# An antibody Fv against a CENP-V/GFA domain protein

The target is a CENP-V/GFA domain-containing protein from the fungal order Pleosporales, and the sequence used may be just one domain of it.

Target sequence: MSSSSTTTTTTPSAAPAPAPTTSETYTGSCHCSRFKYSVTQSPPLTDPSCEVVECNCSICARNGYLLIYVKDSDVVFEAGSEDEFKKYTFAPKHAIAHYFCPTCGTSCFAKSTDPGFYGDVKAVNVRTLAGFDLKAVRVKAVDGRSV

Starting Fv: VH: QVQLQESGPGLVAPSQSLSITCTVSGFSVSVYGVNWVRQPPGKGLEWLGMIFLGNFEYYNSALKSRLSISKDNSKSQVFLKMNSLHTDDTARYYCARQADFAMDYWGQGTTVTVSS VL: DIVLTQSPASLSASVGETVTITCRASGNIRDYVAWYQQKQGKSPQLLVYYADILEDGVPSRFSGSGSGTQYSLKINSLQPDDFGSYYCQHIISPSTFGGGTKLEIK

Co-folded model of the target and the binder:
Amino acid sequence: MSSSSTTTTTTPSAAPAPAPTTSETYTGSCHCSRFKYSVTQSPPLTDPSCEVVECNCSICARNGYLLIYVKDSDVVFEAGSEDEFKKYTFAPKHAIAHYFCPTCGTSCFAKSTDPGFYGDVKAVNVRTLAGFDLKAVRVKAVDGRSV
Amino acid sequence: QVQLQESGPGLVAPSQSLSITCTVSGFSVSVYGVNWVRQPPGKGLEWLGMIFLGNFEYYNSALKSRLSISKDNSKSQVFLKMNSLHTDDTARYYCARQADFAMDYWGQGTTVTVSS
Amino acid sequence: DIVLTQSPASLSASVGETVTITCRASGNIRDYVAWYQQKQGKSPQLLVYYADILEDGVPSRFSGSGSGTQYSLKINSLQPDDFGSYYCQHIISPSTFGGGTKLEIK
């Protein structure tokens, strides 16, 4: 009995072999530690296939963001809560809220202002995370029209 | 310049699988989503799915069991796979960039014919 | 999943006329609607997003409107280049398109 896979290979021309599902959990905080959280990221930040985004849009440039995009549920608060952050949105759409510590000003993450508009996605500022060598992270500069 | 280009097999037999590659330039697939849309001859547009930010994947509910979308960020490529093809899957297949609230750039499309 | 009912399915009009195409959603889509034009043999092109915002480069004779479950695309003073097919789309995944409106020269 032969079993034919109906799965057509997308040509595997260098898609890295599907990585085993490896992940790493990183601790993060604002500078004053009022907010502490863990972030689960797959693949790990220093994995060559991990893409850390440096967006050139005006808010990202001003905040110095290096971003990863994780599920909202992959960020777990250990001190403080999301509701305690100060939020910044801007015209004309006010579509993305940028969360910063009201005590020390650290810009920690961004997410949609509308739960029904990709509200399960959190853009986390990697600069707030610890436990890895930031210089080993592969940064990709991008033109950030929208997230 | 933002560009998307589809590359597919042209002719595929029923019951086999379809694989199409979308090669993009002028933007990062890490930041923008890429949609797949098909159009059977003489018919309207049908959304198939999207891969979006950090490998979030969304699929047409009626086709989900037969579809997978993946990407290779380093090659700026997005892949569509559809299993168990029927002749009704004959269509022009497009990839299109997801902007905030719309698909703002489209490839030219590639025609796939499912026939013996 | 949201079902979009687009009407009319086809429409004949003359150069200079004003036409309106409607898109009715099966539930409130909160202005997450886009409109596309597709000319024969070509890829779709974005006209309007977020219900009423005109894409850069699109002539001002196109306009979008609506809210909730009812949305419209209006084309004032039709030009020869405007004939083709028009689609509305609910852009939130899982996304759906309307059935299309074919606009033909009378």

The site spans strands and loops. It offers aromatic side chains (Y69, F117, Y118) and valines (V53, V121, V142), mixed with acidic residues (E51, D114, D120) and basic ones (K71, K93, K140, R145).

Binder residues always carry VH or VL, and all others belong to the target. Numbering runs sequentially along each chain and follows no antibody scheme. Each mutant is built on the best design so far, called the parent sequence, and is compared with it. All structures and outcomes come from computed predictions of the interface, not from measurement.

## The VH loops and the target's strands

Provided VH G54I and VH D104Q are present, the binder's hold on the target is predicted to loosen. VH G54 only grazes Y69, and the isoleucine does no more against S42 and P43. VH Q104 gives up the aspartate's salt bridge to R145. The binder shifts, and VH F56 leaves Y69, while new contacts such as a hydrogen bond from VH Q98 to Y118 apparently fail to compensate. The lost charge pair is a plausible cause, as is a branched residue replacing a flexible glycine. Neither substitution is kept.

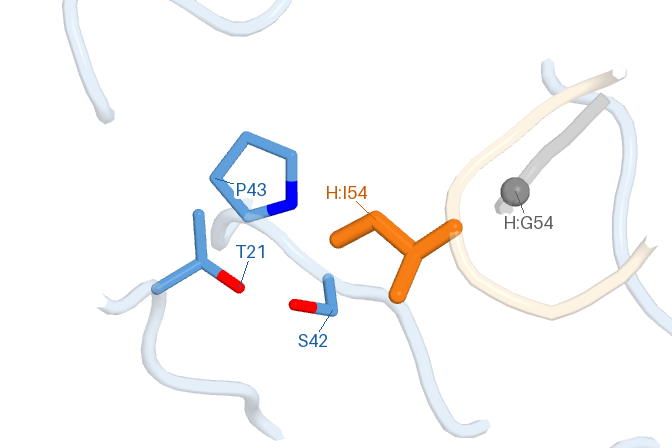
VH G54I near target T21, S42 and P43, with the old binder laid onto the new pose, the old side chain gray, the new one orange and target residues blue. In every panel, a dashed line is a polar contact in that particular model; some don't hold up in repeat predictions, and the text doesn't count them.

What VH S28T and VH F56I produce is essentially unaltered predicted binding. VH S28 rests against V142, whereas the threonine, in a shifted pose, meets K140 and hydrogen bonds to E51. VH F56 lies across Y69, V70, K71 and V121. The isoleucine keeps K71 and V121 and adds D120, while VH F52 also reaches V121. These exchanges seem to cancel, and the parent sequence stays.

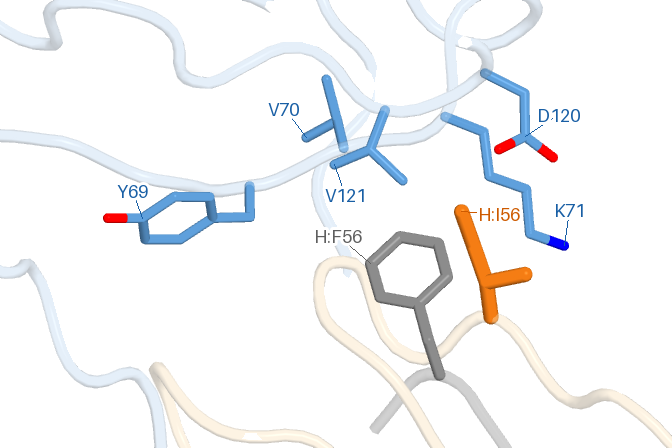
VH F56I beside target Y69, V70, K71, D120 and V121.

Once VH S28D, VH G54A and VH F101Y are made, the binder is expected to grip more loosely than the parent sequence does. VH D28 trades V142 for a salt bridge to K140, VH A54 loses the glycine's slight contact with Y69, and VH Y101 keeps F117 while adding K93. These mostly reasonable contacts do not explain the decline. The mutant is dropped.

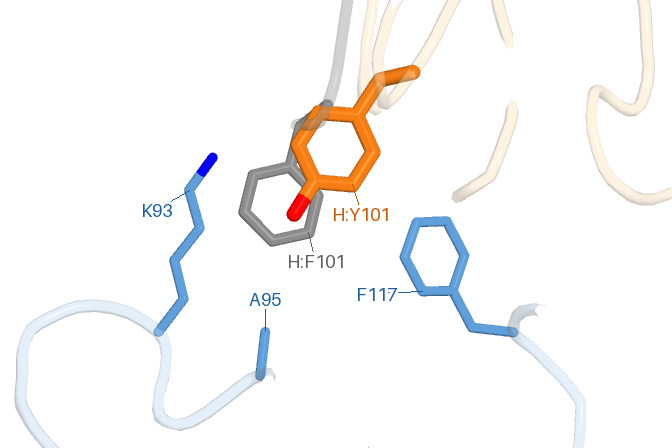
VH F101Y with target K93, A95 and F117.

Carrying VH F56L, VH F101Y and VL R30Y, the modelled complex appears far less stable than that of the parent sequence. Beforehand, VH F56 covers the patch around Y69, VH F101 sits against F117, and VL R30 pairs with D114. The mutant cannot be placed reliably, so its contacts are unknown, and it is discarded. Tyrosine cannot replace arginine's charge, which may be part of the cost.

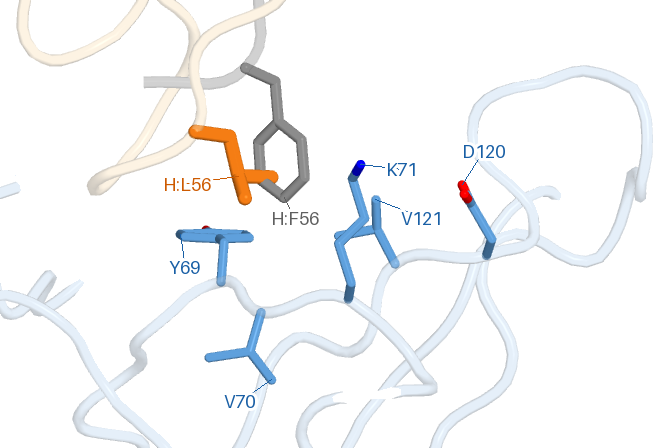
VH F56L and target Y69, V70, K71, D120 and V121.

Provided VH F56L is the only substitution, the predicted hold stays about the same. Like isoleucine, leucine lets go of Y69 and V70 and settles against K71, D120 and V121. As the pose adjusts, VH F52 reaches V121 and VH S28 hydrogen bonds to E51. An aliphatic side chain seems sufficient here, so the previous loss probably stems from the other substitutions or from the combination. The parent sequence is retained.

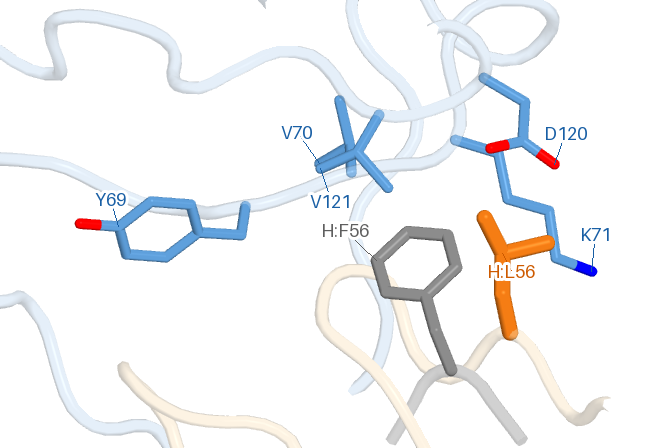
VH F56L among target Y69, V70, K71, D120 and V121.

## The target loops around F117 and K93

What VH D100N, VL Y32L and VL S93T produce is tighter predicted binding, and this mutant becomes the parent sequence. VL Y32 contacts F117 and hydrogen bonds to D114, while the leucine keeps only F117. The other positions make glancing contact: VH N100 brushes F117 and Y118 where the aspartate brushes F117 and V147, and VL T93 lies near G116 instead of Y118.

In the shifted pose, VH F56 gains D120, VH F101 gains P92 and VL R30 draws against D114, although VL I92 leaves F117. The benefit may come from this reseating, or from removing a charge beside an aromatic loop. No single substitution can take the credit.

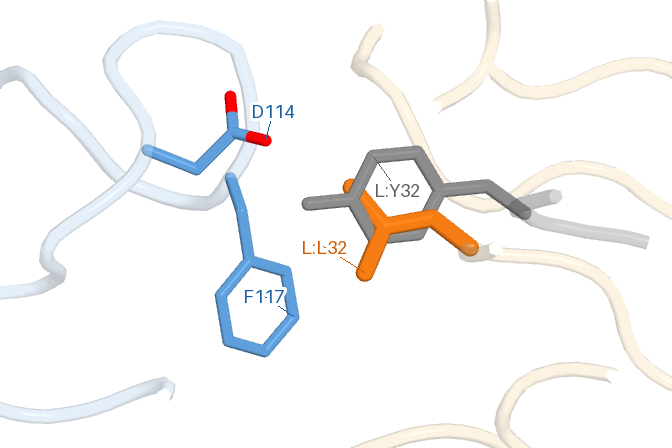
VL Y32L next to target D114 and F117.

Once VH M50Y and VH F56Q are made, the computed grip is looser than that of the parent sequence, which stays. VH Y50 meets Y118 as the methionine does, but VH Y58 loses that ring. Of the broad patch under VH F56, glutamine retains only K71. A polar amide is probably a poor cover for the nonpolar surface there, though the bulkier tyrosine may share the blame.

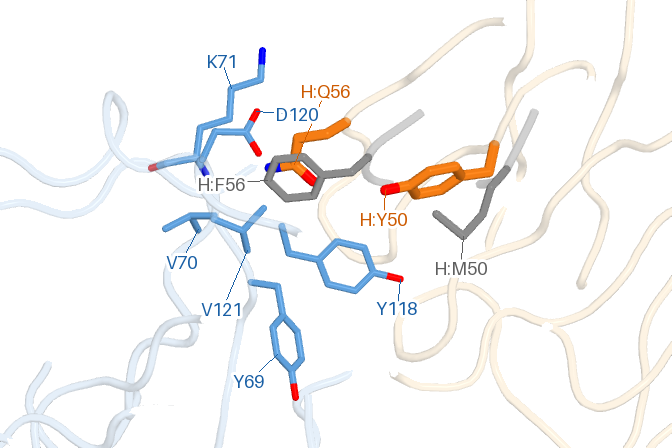
VH F56Q and VH M50Y with target Y69, V70, K71, Y118, D120 and V121.

Carrying VH F52W and VL L32R, the complex appears less stable in the prediction. VH F52 touches Y118 and V121, but the tryptophan reaches only Y118, and VH F56 loses D120. VL R32 keeps the leucine's contact with F117 and adds a salt bridge to D114. That pair may be worth too little to offset disturbed VH packing. Neither substitution goes forward.

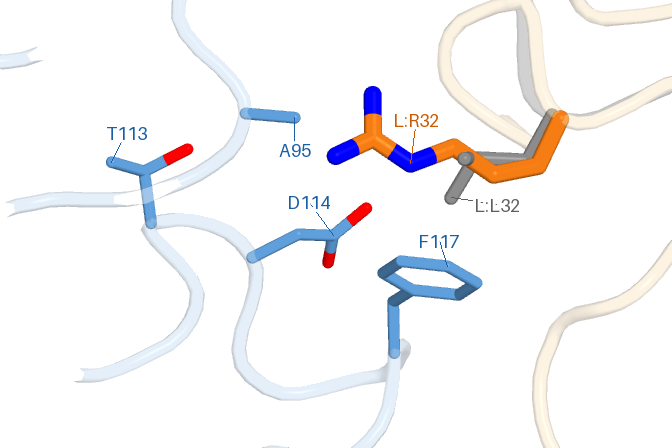
VL L32R near target A95, T113, D114 and F117.

Provided VL R30K and VL Y50Q are present, the hold is predicted to tighten, and both enter the parent sequence. VL K30 preserves the arginine's salt bridge to D114. VL Y50 lies against P92, K93 and A95, whereas glutamine keeps just K93, including the backbone hydrogen bond. Across the interface, VH S28 gains a hydrogen bond to E51, and VH V31 now meets E51 and K140. Since the substituted residues gain no partners, the advantage may lie in how the whole Fv settles.

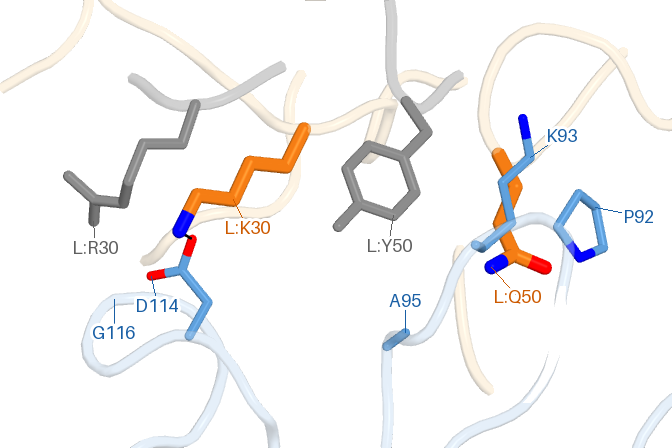
VL Y50Q and VL R30K with target P92, K93, A95, D114 and G116.

## CDR-H1, CDR-H2 and the surface around E51 and Y69

What VH S28D and VH V31D produce is much weaker predicted binding, and the mutant is set aside. In the parent sequence, VH S28 hydrogen bonds to E51, and VH V31 nestles among E51, V53, K140 and V142. No dependable pose emerges for the aspartates. They would plausibly repel E51 and put charge against the target's valines, despite the nearby lysine.

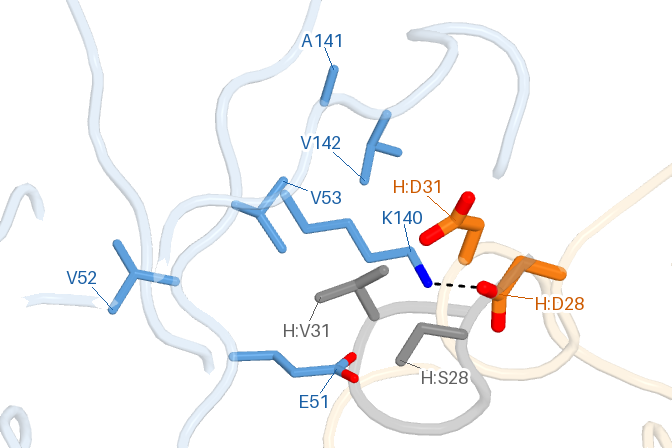
VH V31D and VH S28D near target E51, V53, K140 and V142.

Once VH M50V, VH L53W and VL D52W are made, the binder is expected to grip far more loosely than the parent sequence does. VH M50 normally contacts Y118, VH L53 contacts Y69, and VL D52 forms a salt bridge with K93. The mutant's placement is too uncertain to read. Valine may fall short of Y118, and tryptophan may crowd Y69 and cannot supply a charge for K93. None is kept.

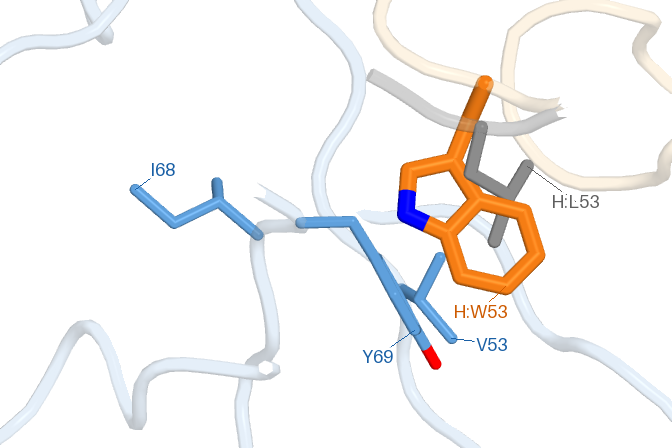
VH L53W by target V53, I68 and Y69, with the mutant laid onto the earlier design's pose.

Carrying VH Y32M, VH F52E and VH G54K, the modelled complex appears far less stable, and the parent sequence stands. VH Y32 leans on V142 and hydrogen bonds to the D143 backbone, VH F52 meets Y118, and VH G54 skims Y69. The replacements yield no trustworthy structure. Losing the aromatic rings and bringing charges to a largely nonpolar surface are both likely costs.

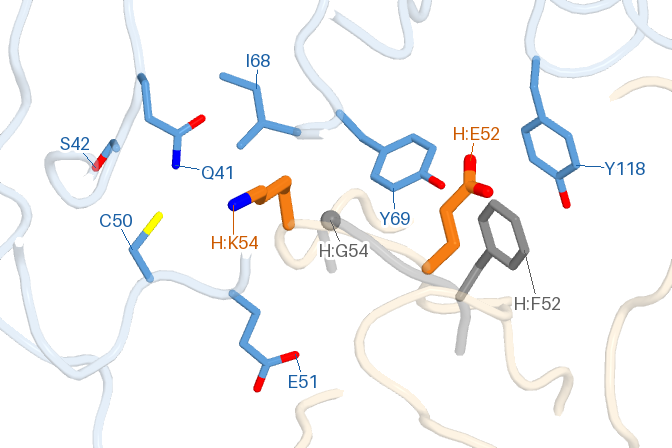
VH G54K and VH F52E with target residues including E51, I68, Y69 and Y118.

Provided VH L53I is present, the computed hold tightens, and the substitution joins the parent sequence. Both leucine and isoleucine lie against Y69, so the contacts alone do not explain the gain, although it belongs to this substitution. Branching nearer the backbone may fit the ring better or steady the loop.

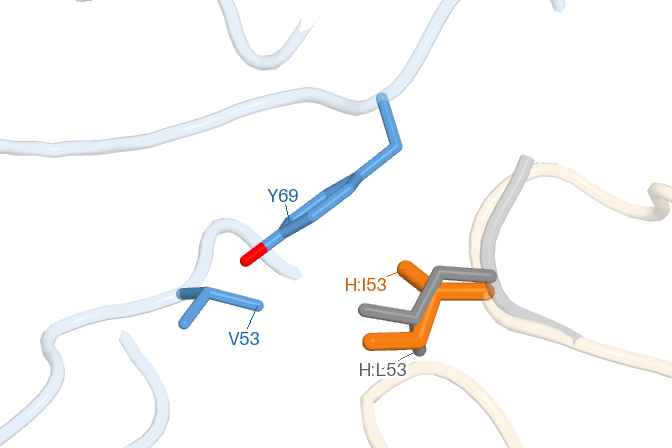
VH L53I beside target V53 and Y69.

What VH F56R produces is weaker predicted binding, so phenylalanine stays. Arginine retains K71, D120 and V121 and forms a salt bridge with D120, but gives up Y69 and V70. The pose shifts, and VH N100 loses a hydrogen bond to the G144 backbone. Leucine also gives up Y69 and V70, without penalty in the starting design, so the trouble here is more likely a positive charge beside K71 and V121, or the shift itself.

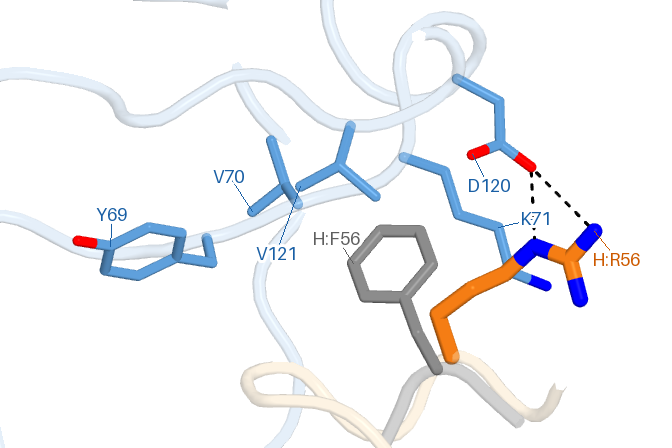
VH F56R against target Y69, V70, K71, D120 and V121.

Once VH S28D, VH F52W and VH F101Y are made, the predicted grip is far looser than that of the parent sequence. VH D28 exchanges the hydrogen bond to E51 for a salt bridge to K140. VH W52 extends from Y118 to Y69 and V121, and VH Y101 keeps A95 and F117. However, VH V31 loses E51, and VH Y32 loses both V142 and the D143 backbone. Displacing CDR-H1 may outweigh the local gains, and the mutant is dropped.

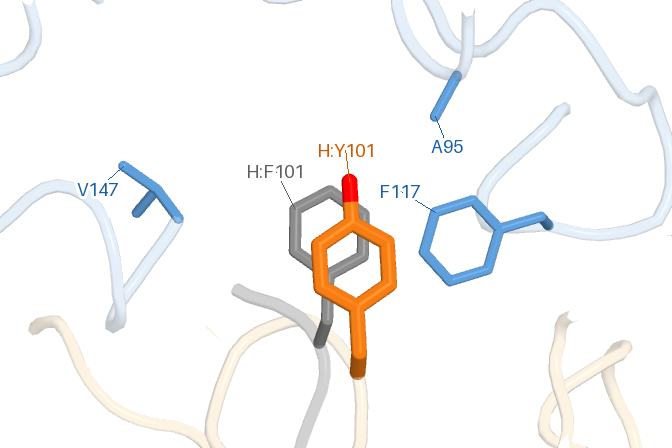
VH F101Y near target A95, F117 and V147.

Carrying VH V31S, VL Q50Y and VL I92G, the modelled complex appears about as stable as that of the parent sequence. VH S31 swaps the valine's broad packing for a hydrogen bond to the A141 backbone. VL Y50 touches K93 and A95 but lacks the glutamine's backbone hydrogen bond, and VL G92 only skims G116, where the isoleucine packs. E51 loses its hydrogen bonds from VH S28 and VH S30, but gains one from the VH G54 backbone and a salt bridge with VH K71. The rearrangement seems to break even and is not adopted.

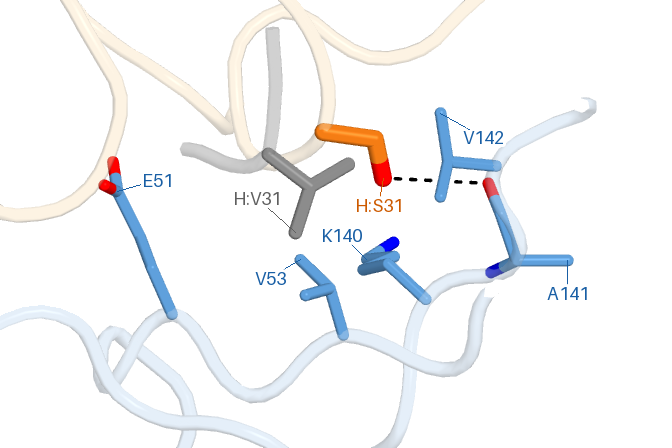
VH V31S among target E51, V53, K140, A141 and V142.

## The whole interface

The best design carries VH L53I, VH D100N, VL R30K, VL Y32L, VL Y50Q and VL S93T. It is predicted to bind far better than the starting Fv, and its interface is modelled with confidence.

Final Fv: VH: QVQLQESGPGLVAPSQSLSITCTVSGFSVSVYGVNWVRQPPGKGLEWLGMIFIGNFEYYNSALKSRLSISKDNSKSQVFLKMNSLHTDDTARYYCARQANFAMDYWGQGTTVTVSS VL: DIVLTQSPASLSASVGETVTITCRASGNIKDLVAWYQQKQGKSPQLLVYQADILEDGVPSRFSGSGSGTQYSLKINSLQPDDFGSYYCQHIITPSTFGGGTKLEIK

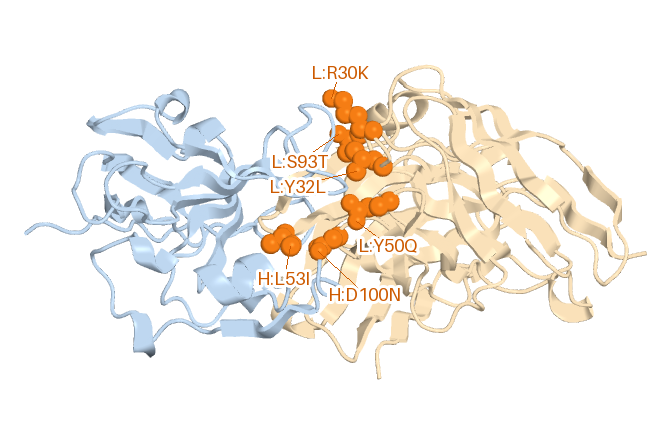
The final complex, with the target pale blue, the binder pale orange and side chains that differ from the start as orange spheres.

The predictions favor hydrophobic cover for the target's aromatic residues. VH M50, VH F52 and VH Y58 meet Y118, while VH F101, VL L32 and VL I91 meet F117. Against Y69, VH I53 is the only improvement traced to a single substitution. Nearby, VH position 56 suits a nonpolar side chain, with phenylalanine, leucine and probably isoleucine all serving.

Around this core, the favored design matches the target's charges: VL K30 with D114, VL D31 and VL D52 with K93, and VH D104 and VL E55 with R145. Neutral polar residues supply hydrogen bonds, from VH S28 and VH S30 to E51, and from VH Y32, VH N100 and VL T93 to the target backbone.

The predictions disfavor arginine at VH position 56. On the weaker evidence of combined substitutions, they also argue against glutamine there, aspartate at VH positions 28 and 31, tyrosine at VH position 101, replacing VH M50, VH F52 or VH G54, and removing established charge pairs. A new salt bridge is no guarantee of better predicted binding, especially when existing packing is lost with it.